The binder covers a largely nonpolar patch on the ribosome association toxin RatA from Desulfonema ishimotonii, where loops lie beside a helix. It is a 70-residue minibinder with three helices. Every structure and outcome described here is a computed prediction rather than a laboratory measurement.

Target sequence: MRSMSMALTLLLLFHPALLFPQKSPRHRFSHTENTYTFSGTFRIRADPACLLTILYEFDHFRQFMSHVKDIRCTRKGTGWYEVRYRYSRIFYSAETTFRRTLDLKKWKVDYEMISIRQSGLITPDIISITGYYSLTPEADGFRVTFFQQGKLASRMLSGVFFYHAEKEAIGFLKKMRQYARTHCH

Starting binder: MSFKEKVEEALKEFKELLKPSSKEEQIKFSKEIIEALKKAIKNPNFSKEDVKLLKEFLKAVEEALKKAES

Backbone model:
Amino acid sequence: MRSMSMALTLLLLFHPALLFPQKSPRHRFSHTENTYTFSGTFRIRADPACLLTILYEFDHFRQFMSHVKDIRCTRKGTGWYEVRYRYSRIFYSAETTFRRTLDLKKWKVDYEMISIRQSGLITPDIISITGYYSLTPEADGFRVTFFQQGKLASRMLSGVFFYHAEKEAIGFLKKMRQYARTHCH
Amino acid sequence: MSFKEKVEEALKEFKELLKPSSKEEQIKFSKEIIEALKKAIKNPNFSKEDVKLLKEFLKAVEEALKKAES
Repeated sequence: MRSMSMALTLLLLFHPALLFPQKSPRHRFSHTENTYTFSGTFRIRADPACLLTILYEFDHFRQFMSHVKDIRCTRKGTGWYEVRYRYSRIFYSAETTFRRTLDLKKWKVDYEMISIRQSGLITPDIISITGYYSLTPEADGFRVTFFQQGKLASRMLSGVFFYHAEKEAIGFLKKMRQYARTHCH
Repeated sequence: MSFKEKVEEALKEFKELLKPSSKEEQIKFSKEIIEALKKAIKNPNFSKEDVKLLKEFLKAVEEALKKAES
């Protein structure tokens, strides 16, 4: 196993990227004075049950969230759970709780911020963050969509905040794609 | 982490924010941070020592704004 299987595994990890250029995830970011919207997609040939499982289940979801601290599932029920984590920015830190809801009929995971506590030198006034992940059948597989919308109470620090929100969302989309490719074939 | 260490880290991250930014973005971000710092300095809950550190940060951002505008 190790000699032959290891060599094949290493080749697969490198050869597909070298021989068959991978389509980058596509994304769009837009904003108003105090509201932003992100959408990003990638395509993948994989079992839809596997894809939906990794997008919803906490033990998988936490793997894409490698940039946060103390991530935990705090409450759960049938088809939903709440996740709490902390993150830090140069001017502030935040502890957020999101409710995540699985919609099996629409192949969708909805999420919504239900609480936030911020502290720091200077803080944007975040009022809401919502979004979803969805699967859409396409000719050669599925399109995975990641959508997020957020709102600030005012324009204070909005440009700095939107800059970071866009960069973090792009990075997250890439992590999710890589995880899906590794865990769903 | 102490307040001083938080301000030092914030200054480092501010410089990293500006490094890849266009001149227009540097001006925009610096003006937003200046406005937020001036508001924070007026908060009576900060100690005199903490306000002194915030004023040092404010001065550094104002210098960066002048450089970007010139």

Each round edits the best binder so far, called the incumbent, and compares the variant with it. Residues numbered up to 70 below are the binder's, and higher numbers are the target's.

## Round 1: positions 3 and 13

The edits are Phe3→Tyr and Glu13→Asp, both in helix 1, where Phe3 rests on target Leu121 and Glu13 on Ile90. The variant is predicted to bind worse and is dropped. Asp13 hydrogen-bonds to the Ile90 backbone, but neither Tyr3 nor Val7 holds Leu121. The lost nonpolar contact probably outweighs the new bond.

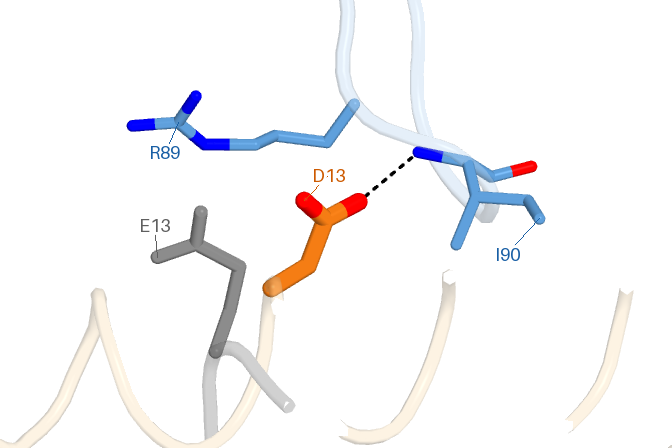
Glu13→Asp beside target Arg89 and Ile90, with the old side chain gray, the new one orange and the target's residues blue. The close-ups each come from a single predicted structure, whose polar contacts are dashed; a bond that most other predictions lack is treated as absent in the text.

## Round 2: positions 9 and 20

Glu9→Asn and Pro20→Glu also fall in helix 1. Glu9 has no lasting target contact, and Pro20 only grazes Tyr163. The modelled interface is likely better, and both edits are kept. Asn9 stays clear of the target, while Glu20 hydrogen-bonds to Tyr163 and forms a salt bridge with Lys167, the likeliest source of the gain.

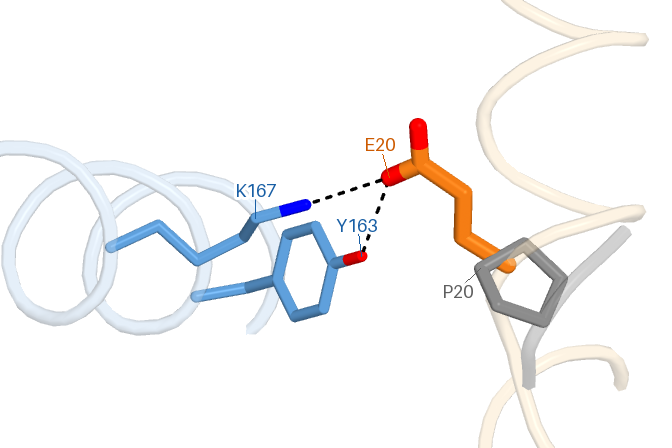
Pro20→Glu with target Tyr163 and Lys167.

## Round 3: positions 13 and 46

Glu13→Arg changes the residue lying on target Ile90, and Phe46→Leu changes a loop residue away from the interface. The variant falls far short of the incumbent in predicted binding and is discarded. It has no reliable placement on the target. A positive charge near Arg89 may be unfavorable, though the loop edit could also contribute.

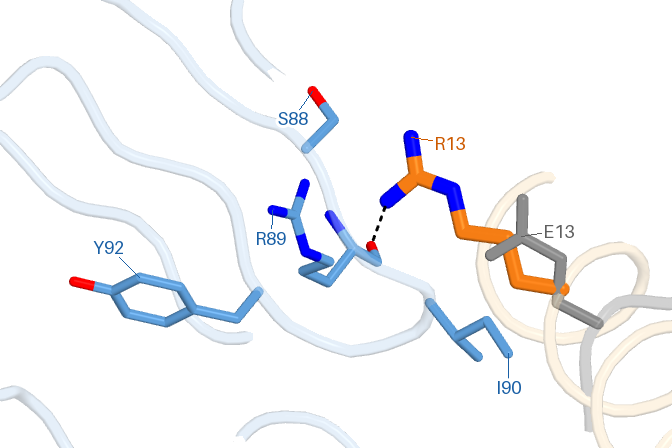
Glu13→Arg with target Ser88, Arg89, Ile90 and Tyr92.

## Round 4: positions 22, 50 and 57

The edits are Ser22→Asp in a loop, and Asp50→Gln and Phe57→Trp in helix 3. Only Phe57 touches the target, at Phe91. Together they produce tighter predicted binding, and all are kept. Trp57 spans Phe91, Leu121 and Ile122, and binder Phe14 now meets Phe91 too. The larger ring plausibly fills this nonpolar site better, while Asp22 and Gln50 make no steady contact.

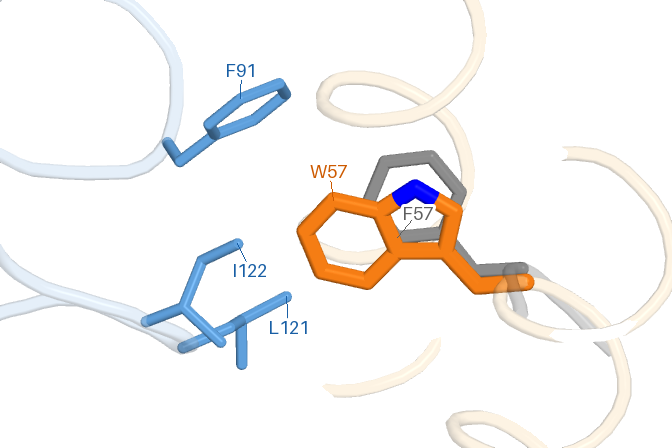
Phe57→Trp with target Phe91, Leu121 and Ile122.

## Round 5: positions 17 and 33

Leu17→Thr alters a contact with target Val160 and Tyr163, and Ile33→Phe, in helix 2, one with Phe91 and Val160. The variant is expected to be a much weaker binder, so the incumbent stays. Thr17 hydrogen-bonds to His164 but loses Val160. Phe33 additionally reaches Ile122 and Leu157, while Phe14 leaves Phe91. The small polar threonine may cover too little, or the new ring may crowd the interface.

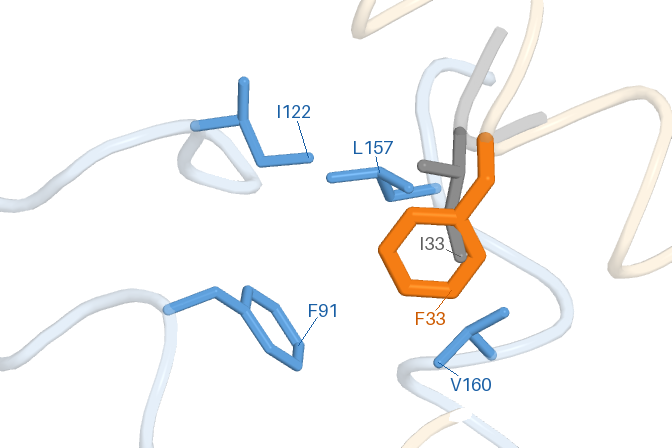
Ile33→Phe with target Phe91, Ile122, Leu157 and Val160.

## Round 6: positions 28 and 35

Lys28→Thr and Glu35→Phe lie in helix 2, where Lys28 brushes target Gly159 and Glu35 leans on Met156. Predicted binding is about equal, and neither edit is adopted. Thr28 loses its light contact, and Phe35 simply takes over Met156, suggesting that both positions are peripheral.

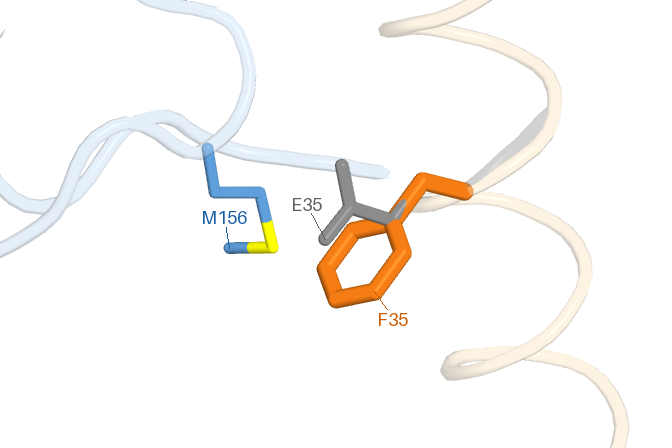
Glu35→Phe with target Met156.

## Round 7: positions 3, 32 and 33

The edits are Phe3→Leu, Glu32→Asp and Ile33→Val. Phe3 contacts target Leu121, and Ile33 contacts Phe91 and Val160. Glu32 lies against Leu157 and Gly159 and hydrogen-bonds to the backbone of Gly159 and Val160. The computed interface is far poorer, and the variant is dropped. No dependable complex emerges. All three side chains shrink, and the shorter aspartate may fail to reach the backbone.

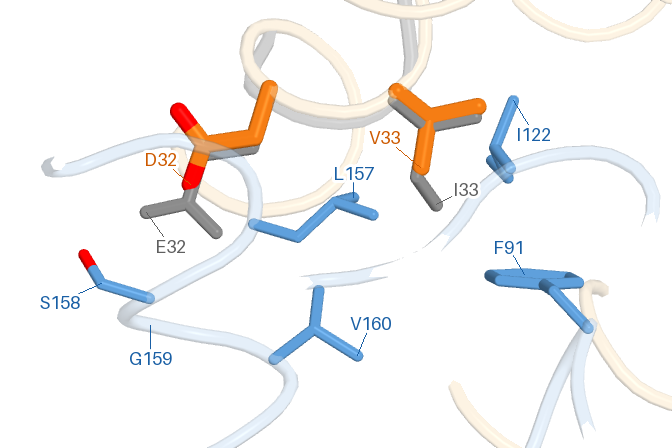
Glu32→Asp and Ile33→Val, superimposed on the incumbent's pose, with target Phe91, Ile122 and Leu157 through Val160.

## Round 8: positions 28 and 57

Lys28→Gln changes the residue skimming target Gly159, and Trp57→Tyr the ring covering Phe91, Leu121 and Ile122. The variant roughly matches the incumbent in predicted binding and does not replace it. Gln28 still skims Gly159, Tyr57 keeps only Leu121, and Phe14 loses Phe91. The contacts do not explain the tie, which cautions against crediting tryptophan alone for round 4.

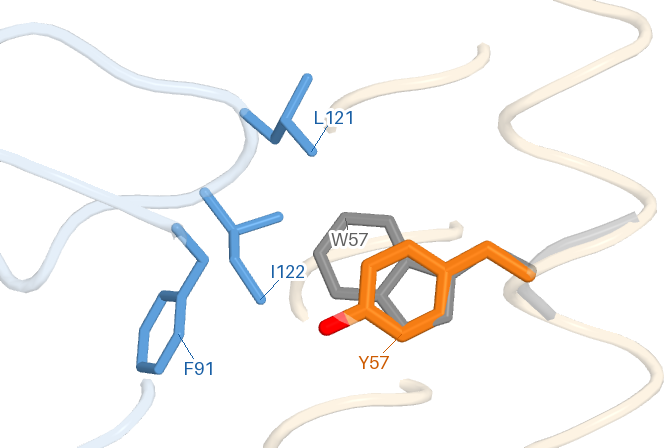
Trp57→Tyr with target Phe91, Leu121 and Ile122.

## Round 9: positions 17 and 29

Leu17→Ile and Phe29→Tyr alter two residues that share target Val160 and Tyr163, with Phe29 also covering Gly159. The pair gives much looser predicted binding and is set aside. The binder's position becomes uncertain. Isoleucine branches closer to the backbone and tyrosine adds a hydroxyl, and either might spoil a close nonpolar fit.

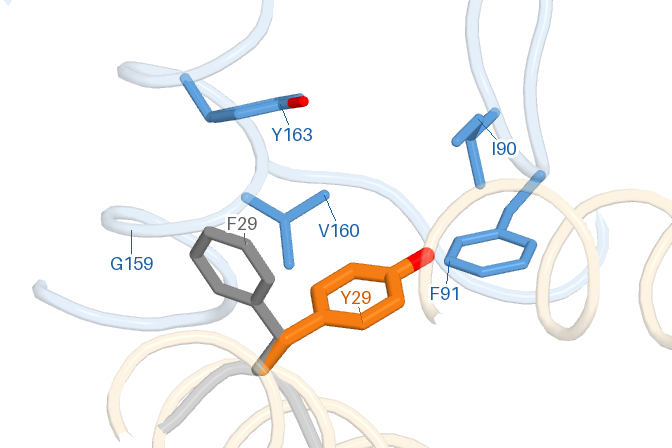
Phe29→Tyr, superimposed on the incumbent's pose, with target Ile90, Phe91, Gly159, Val160 and Tyr163.

## Round 10: positions 7 and 32

Val7→Leu enlarges a helix 1 residue touching target Leu121, and Glu32→Gln neutralizes the one bonded to the Gly159 and Val160 backbone. The variant is modelled as a far weaker binder and is discarded. It finds no convincing fit. Glutamine has glutamate's reach but accepts hydrogen bonds less strongly, so length and charge may both matter, although Leu7 could share the blame.

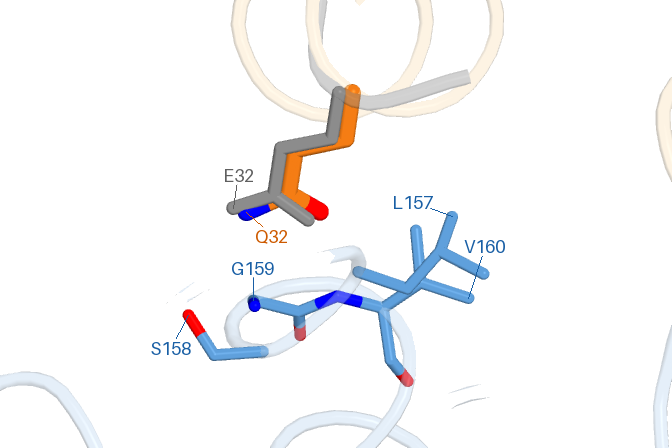
Glu32→Gln, superimposed on the incumbent's pose, with target Leu157, Ser158, Gly159 and Val160.

## Round 11: positions 29 and 36

Phe29→His and Ala36→Val both fall in helix 2. Phe29 covers target Gly159, Val160 and Tyr163, and Ala36 sits against Ile122 and Leu157. The variant is predicted to bind far worse, so the incumbent stands. No trustworthy arrangement appears. Histidine, like tyrosine, brings polarity to a nonpolar contact, and valine may not fit where alanine does.

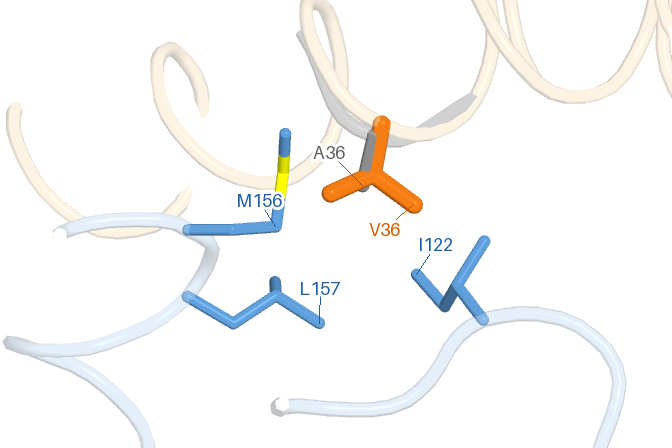
Ala36→Val, superimposed on the incumbent's pose, with target Ile122, Met156 and Leu157.

## Round 12: positions 14 and 46

Phe14→Gln replaces a helix 1 contact with target Phe91, and Phe46→Tyr changes a loop residue with no steady contact. The computed interface is likely better, and both edits are carried forward. Gln14 still meets Phe91, Tyr46 just brushes Leu121, and Ile33 loses Val160. These shifts offer no clear reason for the gain.

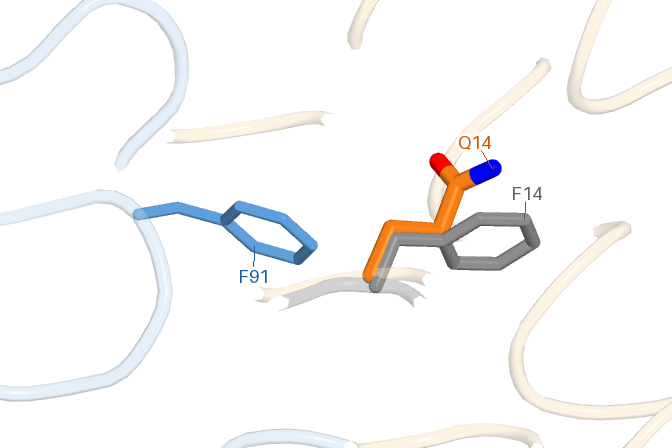
Phe14→Gln with target Phe91.

## Round 13: positions 19, 21 and 38

The edits are Lys19→Ala in helix 1, Ser21→Val in the following loop and Lys38→Asn in helix 2. None of the old residues steadily touches the target. The variant outperforms the incumbent in predicted binding and replaces it. Val21 and Glu20 now both press against Tyr163, while Ala19 and Asn38 stay clear. Fuller coverage of that ring probably helps.

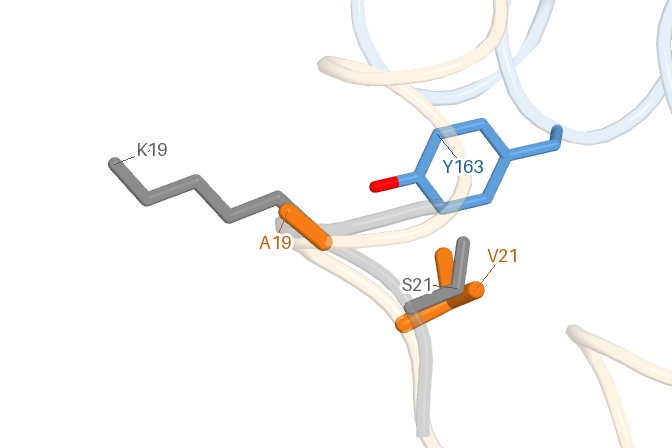
Ser21→Val and Lys19→Ala with target Tyr163.

## Round 14: positions 7 and 20

Val7→Pro changes a contact with target Leu121, and Glu20→Leu the partner of Tyr163 and Lys167. Predicted binding is much looser, and neither edit is kept. The complex cannot be modelled with confidence. Leucine can form neither the hydrogen bond nor the salt bridge, and proline may distort helix 1.

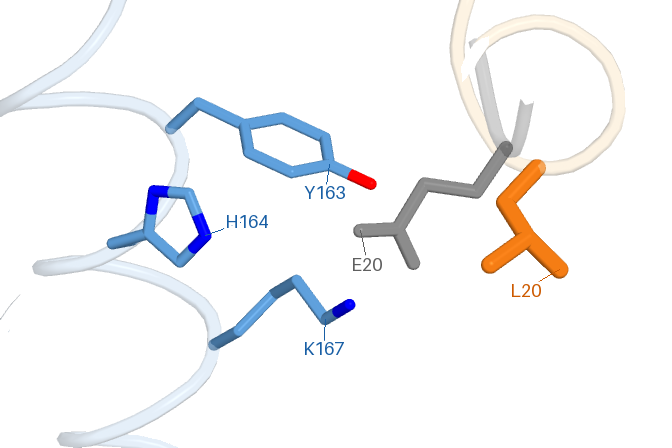
Glu20→Leu, superimposed on the incumbent's pose, with target Tyr163, His164 and Lys167.

## Round 15: positions 10, 13 and 17

Ala10→Val, Glu13→Leu and Leu17→Ile run along helix 1. Ala10 touches target Phe91, Glu13 rests on Ile90 and hydrogen-bonds to the Phe91 backbone, and Leu17 meets Ile90, Val160 and Tyr163. The variant is expected to be a far weaker binder and is dropped. Its placement is unresolved. Leu13 cannot make the side-chain hydrogen bond, and valine and isoleucine may fit this helix face poorly.

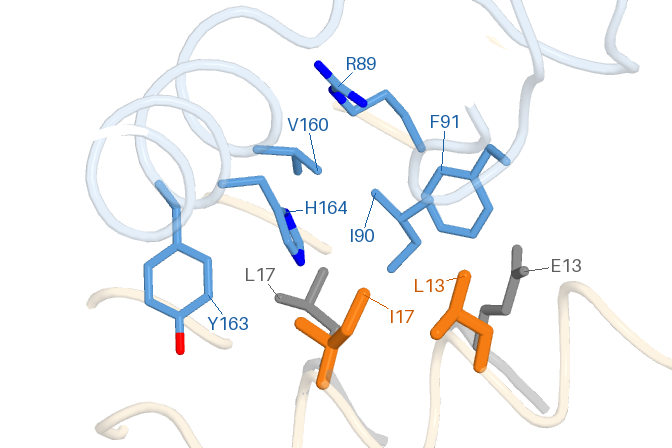
Leu17→Ile and Glu13→Leu, superimposed on the incumbent's pose, with target Arg89, Ile90, Phe91, Val160, Tyr163 and His164.

## The resulting design

The best design comes from round 13 and carries the edits of rounds 2, 4, 12 and 13. It is predicted to bind far better than the starting binder, with a confidently modelled interface.

Final binder: MSFKEKVENALKEQKELLAEVDKEEQIKFSKEIIEALNKAIKNPNYSKEQVKLLKEWLKAVEEALKKAES

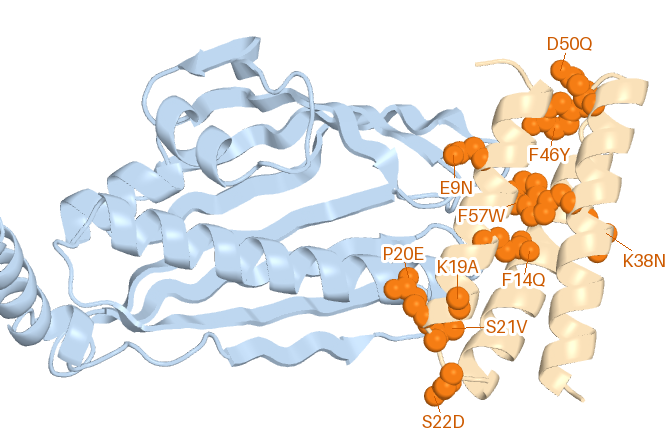
The final complex, with the target pale blue, the binder pale orange and side chains that differ from the start as orange spheres.

## What the target favors

Because every round combines edits, preferences at single positions remain inferences. The predictions favor a closely fitted nonpolar center: binder Leu17 and Phe29 on target Val160 and Tyr163, Ile33 on Phe91, and Phe3 and Val7 on Leu121. Small alanines suit positions 10 and 36. Position 57 takes a large aromatic, with tryptophan spanning Phe91, Leu121 and Ile122 and tyrosine apparently tolerated.

Around this center, the predictions favor three glutamates: Glu13 at the Phe91 backbone, Glu32 at the Gly159 and Val160 backbone, and Glu20 with Tyr163 and Lys167. A nonpolar Val21 adds cover for Tyr163, while positions 28 and 35 appear permissive.

They disfavor replacing those glutamates, putting polar rings at 29, resizing 33, placing threonine or isoleucine at 17, enlarging the alanines, and altering Phe3 or Val7. On this surface, even conservative edits can accompany a large predicted loss.